Q: The target is the RNA-binding protein PAB1135 from Pyrococcus abyssi, with this sequence: MAGKLQAHNIRIRTFIHATEDPEKVLEALETLFPEEISPKDVEFEVIETEGYFGNPILVVDAEIKHSRNIRKFLENLRGLLSKEDRKYLWEHAEEKVDETGTFYIRFDKQKAYLGEVKVSEGEDVIHVRIKVKAFPMKKEAVVKAVREWLEGED

The starting design is an 85-residue minibinder: NSRYKYPPMRIKLKEINLKSHRKAFGFLIELGVKIANKYYEENPDISPSTELILDVEVEDKEEGVGYKIDFYNGDELVKTYYGIV

How does it sit on the target?

A: All structures and binding outcomes here are computed by a model, not measured. The binder's first strand pairs with a target strand, with Met9, Ile11 and Leu13 making backbone hydrogen bonds to the target's Glu48, Val46 and Phe44, respectively. Its first helix lays Leu18, Phe25 and Ile29 over a hydrophobic patch that includes the target's Leu26, Phe33, Phe44 and Val46. Around that patch, the binder's Arg10, Lys19 and Arg22 form salt bridges with target glutamates.

Q: The first step combines L18W and F25I in the binder. What happens?

A: The pair is computed to be unfavorable, so the starting design stays. On the helix, Trp18 reaches the target's Leu29 but loses leucine's contact with Phe44. Ile25 meets only the target's Leu26, whereas phenylalanine also covers Pro22 and Val46. Either mutation could be responsible.

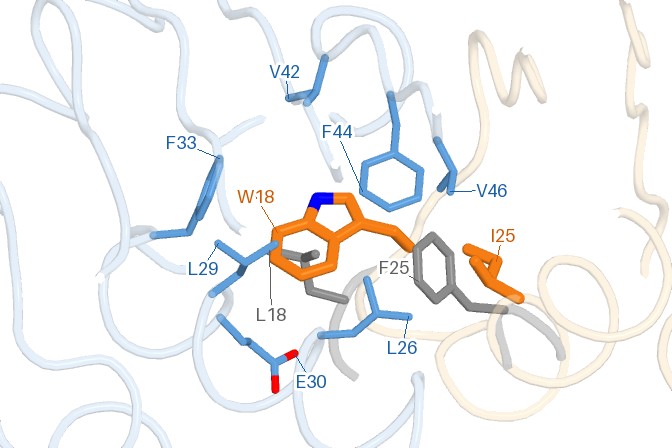
L18W and F25I are shown with old side chains in gray, new ones in orange and target residues, including Leu26, Phe44 and Val46, in blue. Only one of the repeated predictions is pictured each time, with dashes for its possible hydrogen bonds; some don't hold up in repeat predictions, and the text doesn't count them.

Q: What about F25L with G26Y?

A: This variant is expected to be a weaker binder and is dropped. Tyr26 rests against the target's Pro22 and Glu23, which glycine only grazes. Leu25 trades the target's Pro22 and Val46 for Phe44. Losing one ring from the helix or adding the other could explain the result.

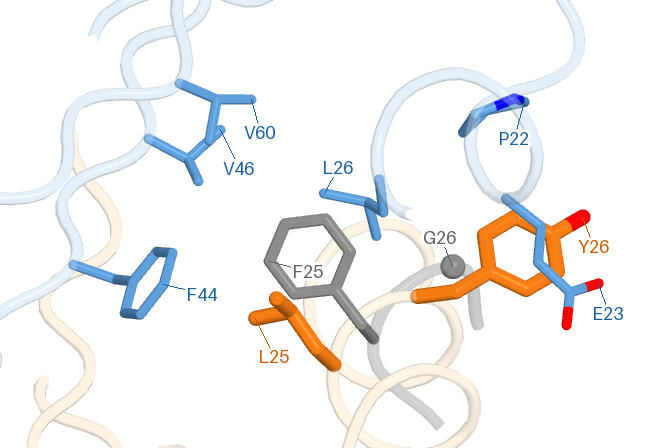
F25L and G26Y appear near the target's Pro22, Glu23, Leu26, Phe44 and Val46.

Q: How does E15N fare?

A: It is expected to enhance affinity and gives the best design so far. The original loop glutamate lies against the target's Lys40, while Asn15 only brushes Pro39, Lys40 and Val42. The contacts do not explain the gain, though removing a negative charge may suit so acidic a site.

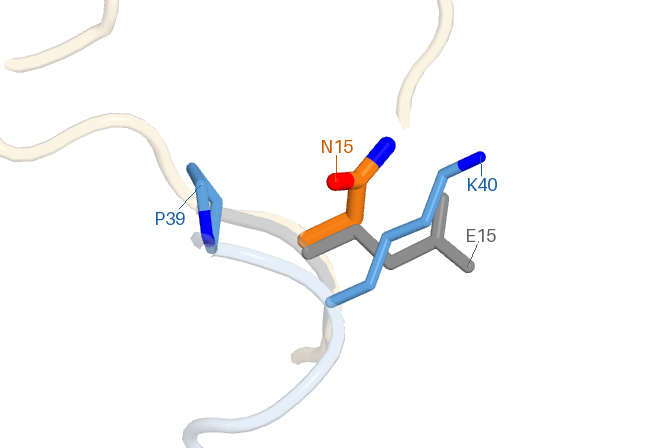
E15N is shown beside the target's Pro39 and Lys40.

Q: With Asn15 in place, what does R3I do?

A: Predicted binding is about the same, and the mutation is not kept. Neither arginine nor isoleucine makes a lasting target contact from this position in the binder's N-terminal loop.

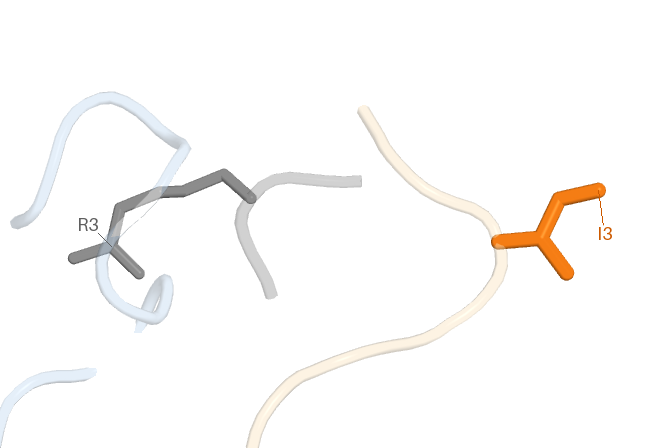
R3I is shown with the old binder laid onto the new pose and no target residue close enough to draw.

Q: And H21F together with V33Y?

A: The model finds this variant about as likely to bind, so neither is retained. Phe21 meets the target's Leu26 and Phe44, where histidine has no stable contact. Farther along the helix, Tyr33, like valine, only skims the target's Glu48 and Leu58. The pose shifts and the binder's Met9 loses its backbone hydrogen bond, perhaps offsetting the new packing.

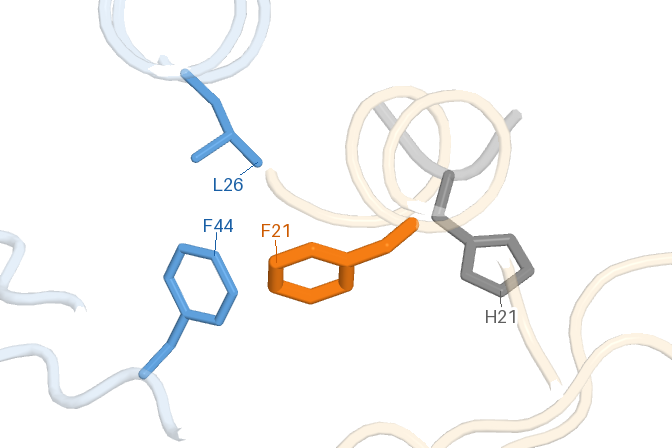
H21F is drawn with the target's Leu26 and Phe44.

Q: What comes of I11L?

A: Expected affinity hardly changes, and Ile11 stays. Leucine preserves the strand's backbone hydrogen bond to the target's Val46 and adds packing there, while contacts elsewhere come and go. Similar hydrophobic side chains seem interchangeable here.

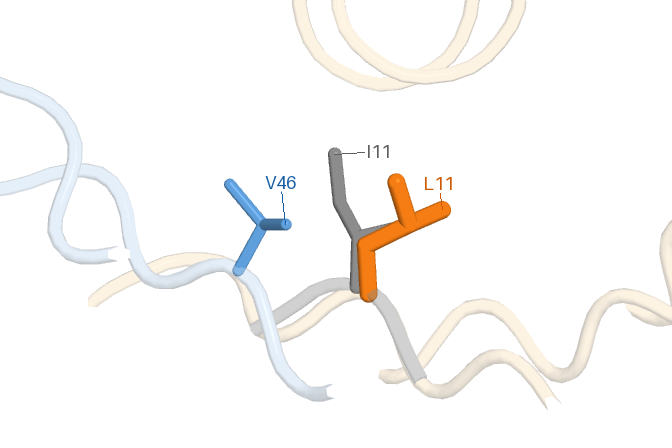
I11L appears next to the target's Val46.

Q: How about Y4R?

A: It is computed to be neutral and is left out. In the binder's N-terminal loop, tyrosine leans on the target's Glu50, and arginine forms a salt bridge with it instead. A charge pair on a presumably mobile tail may be worth little more than the packing it replaces.

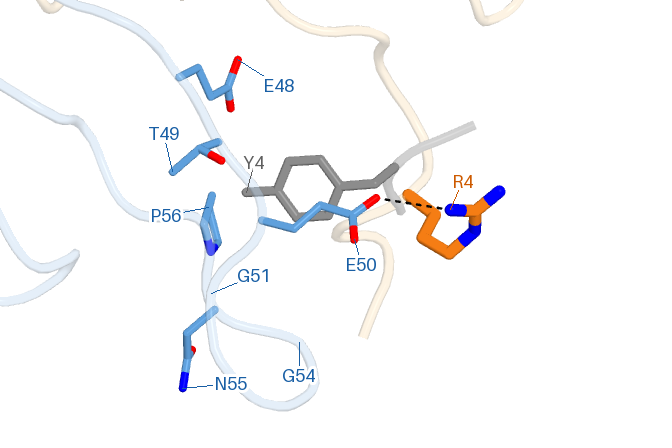
Y4R is shown with a stretch of the target that includes Glu48, Glu50 and Gly54.

Q: What does I16F do?

A: It is expected to reduce affinity, so the binder keeps Ile16. Isoleucine in this loop touches the target's Phe44, and phenylalanine reaches Leu26 too. However, the binder's Lys12 loses contact with the target's Glu45. The larger ring may disturb the neighboring strand, though the contacts leave that uncertain.

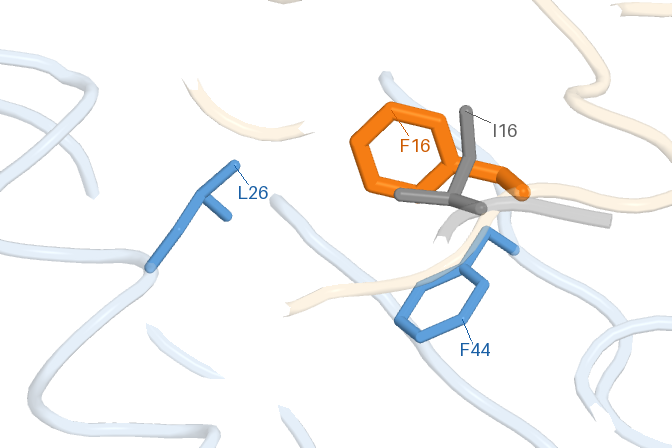
I16F is pictured beside the target's Leu26 and Phe44.

Q: And G26A?

A: This mutation is computed to be favorable and joins E15N in the best design so far. Glycine scarcely reaches the target's Pro22, whereas alanine's methyl group settles against both Pro22 and Glu23. It plausibly fills a small gap, and alanine also generally stabilizes a helix better than glycine does.

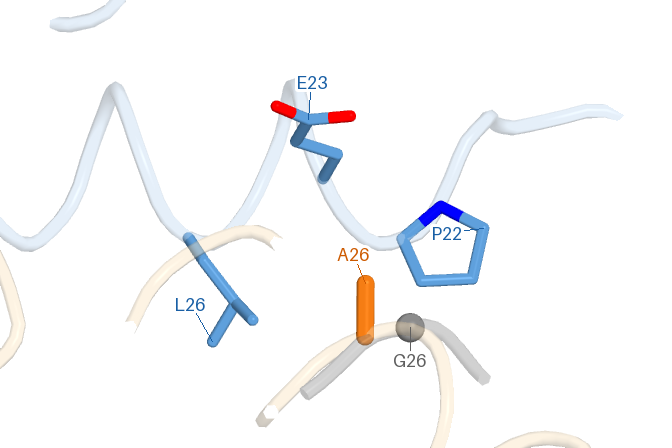
G26A is shown with the target's Pro22, Glu23 and Leu26.

Q: What happens with V33Y and N73A?

A: By the model, this variant is less likely to bind, and it is set aside. Val33 now rests on the target's Leu58, and tyrosine exchanges that hydrophobic contact for Glu48 and Pro56. Position 73, in the binder's third strand, has no regular target contact in either form. Tyrosine may fit poorly, but an effect of N73A on the fold cannot be excluded.

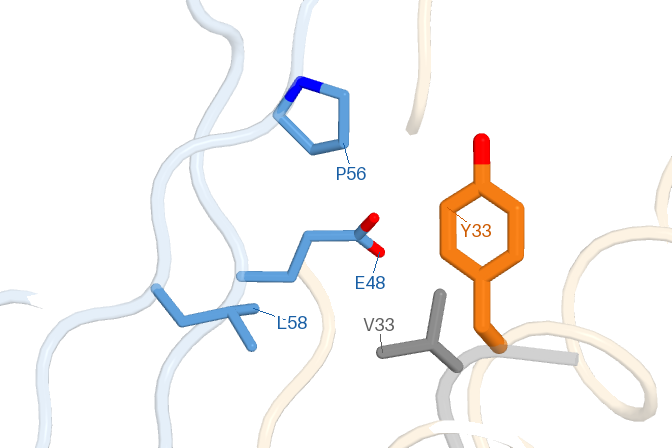
V33Y appears with the target's Glu48, Pro56 and Leu58.

Q: How does L13P turn out?

A: It leaves predicted affinity roughly level and is not carried forward. Proline still touches the target's Phe44 but, having no amide hydrogen, loses leucine's backbone hydrogen bond to it. New contacts from the binder's Tyr6 to the target's Tyr52 and Phe53 may compensate.

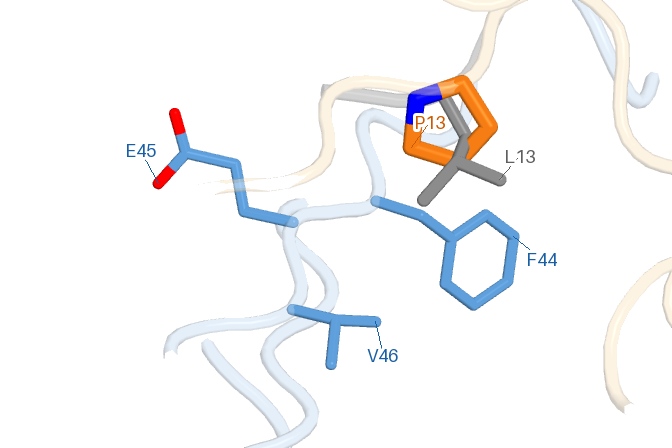
L13P is drawn alongside the target's Phe44, Glu45 and Val46.

Q: What about L18W on its own?

A: It is expected to give a much weaker binder, so Leu18 remains. Leucine sits among the target's Leu29, Glu30, Phe33 and Phe44. Tryptophan adds Leu26 and Pro39, even hydrogen bonding to the Pro39 backbone. But the binder's Ile11 and Ile16 lose packing, and its Lys19 loses the salt bridge to the target's Glu35. The bulky ring probably makes room at its neighbors' expense.

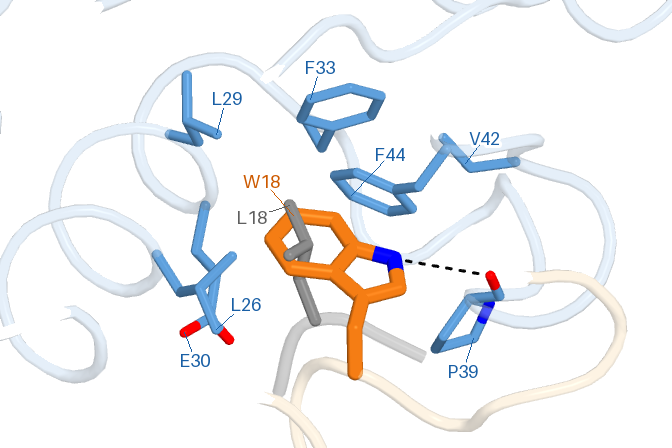
L18W is shown among target residues including Leu26, Phe33, Pro39 and Phe44.

Q: What is the result of I11M?

A: The design is about as likely to bind as before, by the model, and keeps Ile11. Methionine maintains both the backbone hydrogen bond and the packing with the target's Val46. As with leucine, strand pairing seems to matter more than exact side-chain shape.

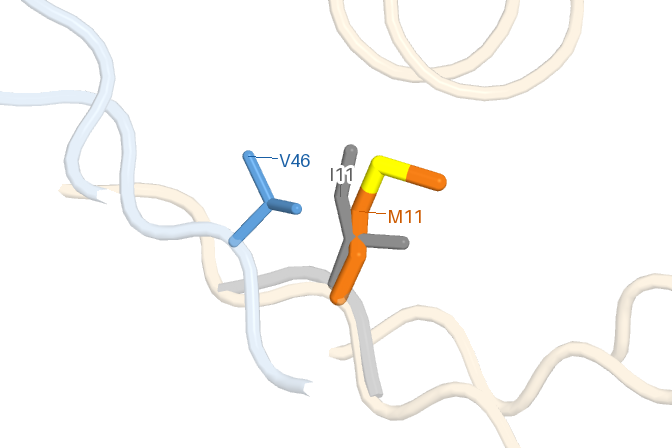
I11M is pictured with the target's Val46.

Q: And K12R?

A: No real change in affinity is expected, so Lys12 stays. Both side chains are long and positively charged, and both lie against the target's Glu45, which likely makes them equivalent on this strand.

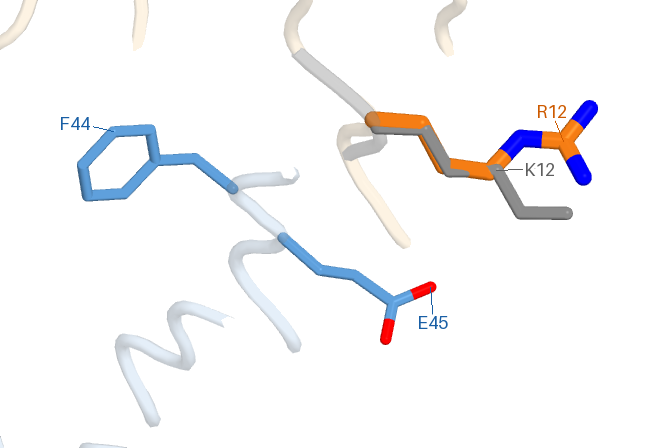
K12R appears beside the target's Phe44 and Glu45.

Q: How does E62P do?

A: This step is computed to be neutral and is not adopted. Neither glutamate nor proline consistently touches the target from this binder loop, which fits the lack of effect.

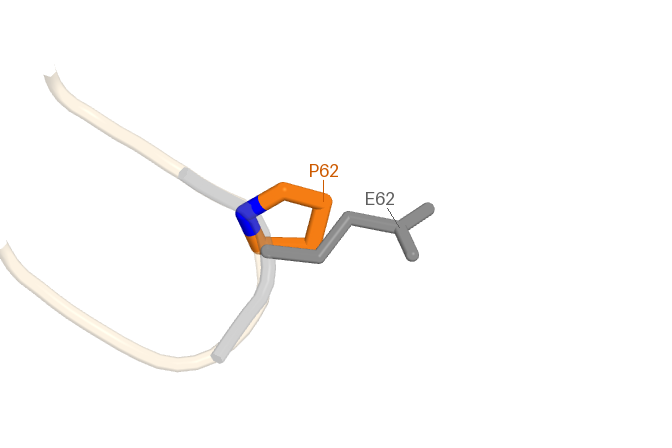
E62P is shown with no target residue near enough to include.

Q: What does L18V do?

A: Predicted binding holds about steady, and leucine is retained. Valine gives up the target's Leu29 but still meets Glu30, Phe33 and Phe44. This part of the patch apparently accepts a smaller aliphatic residue far more readily than tryptophan.

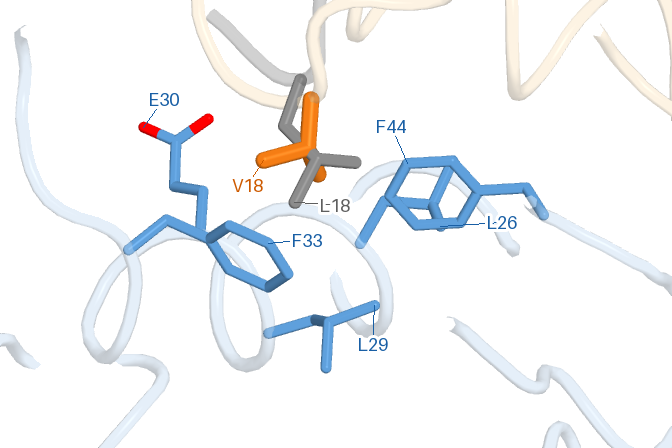
L18V is drawn with the target's Leu26, Leu29, Glu30, Phe33 and Phe44.

Q: How about F25V?

A: The mutation is computed to be unfavorable and is discarded. Phe25 spans the target's Leu26, Phe44 and Val46, while valine reaches only Leu26. The ring seems needed to bridge the target's helix and strand, consistent with the earlier pairs that place isoleucine or leucine here.

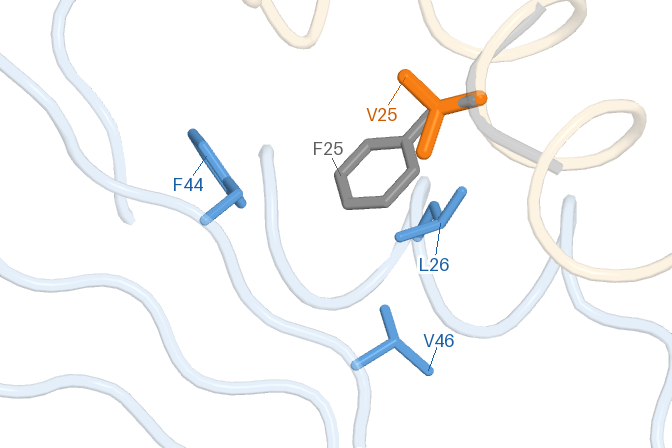
F25V is shown facing the target's Leu26, Phe44 and Val46.

Q: What happens when L18W and V33Y are combined?

A: Together they are expected to reduce affinity sharply, and neither is kept. Trp18 adds contacts with the target's Leu26 and Val42, and Tyr33 adds the target's Glu48 while holding Leu58. Meanwhile, the binder's Arg10, Ile11 and Asn17 lose packing. Since L18W alone carries a large predicted penalty, it probably accounts for much of this one.

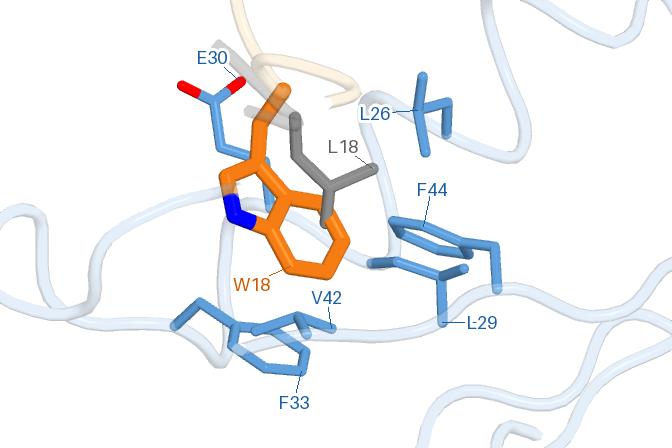
L18W appears among target residues including Leu26, Phe33, Val42 and Phe44.

Q: And S20K with Y40R?

A: This variant is expected to be a stronger binder and becomes the best design so far. Arg40 forms a salt bridge from the helix to the target's Glu48, where tyrosine has no persistent contact. Position 20 does not engage the target as serine or lysine, although added positive charge may complement the acidic surface. The salt bridge is a plausible cause, but neither mutation is tested alone.

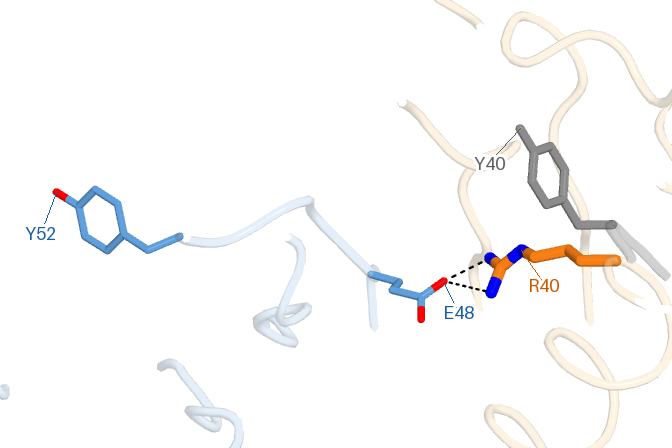
Y40R is shown with the target's Glu48 and Tyr52.

Q: Which design is best overall?

A: The one carrying E15N, S20K, G26A and Y40R, which is far more likely to bind than the starting design, by the model, and has a confidently predicted interface. Its sequence is: NSRYKYPPMRIKLKNINLKKHRKAFAFLIELGVKIANKYREENPDISPSTELILDVEVEDKEEGVGYKIDFYNGDELVKTYYGIV

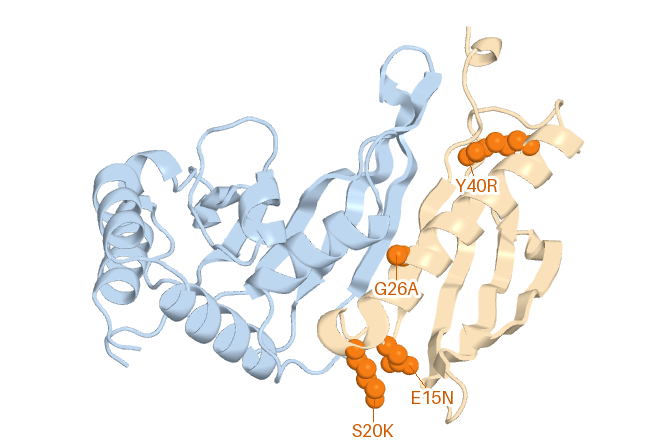
The whole final complex has the target in pale blue and the binder in pale orange, with side chains that differ from the start as orange spheres.

Q: What does this target want from a binder?

A: The predictions favor a strand that pairs with the target's Phe44, Val46 and Glu48 through binder positions 13, 11 and 9, beside a helix covering the hydrophobic patch. Position 11 accepts isoleucine, leucine or methionine. On the helix, they favor leucine or valine at 18, phenylalanine at 25 and alanine at 26, with Ile29 and Val33 continuing the hydrophobic face.

Around the edge, they favor positive residues facing target glutamates, as the binder's Arg10, Lys19, Arg22 and Arg40 do, with the benefit of Arg40 seen only alongside Lys20. They also prefer asparagine to glutamate at 15.

They argue most strongly against tryptophan at 18, and also against phenylalanine at 16 and smaller aliphatic residues at 25. Tyrosine at 33 is part of no improved variant, and the loop mutations at 3, 4 and 62 make little computed difference. Overall, the predictions favor side chains that fit the available space over bulkier ones that merely touch more of the target.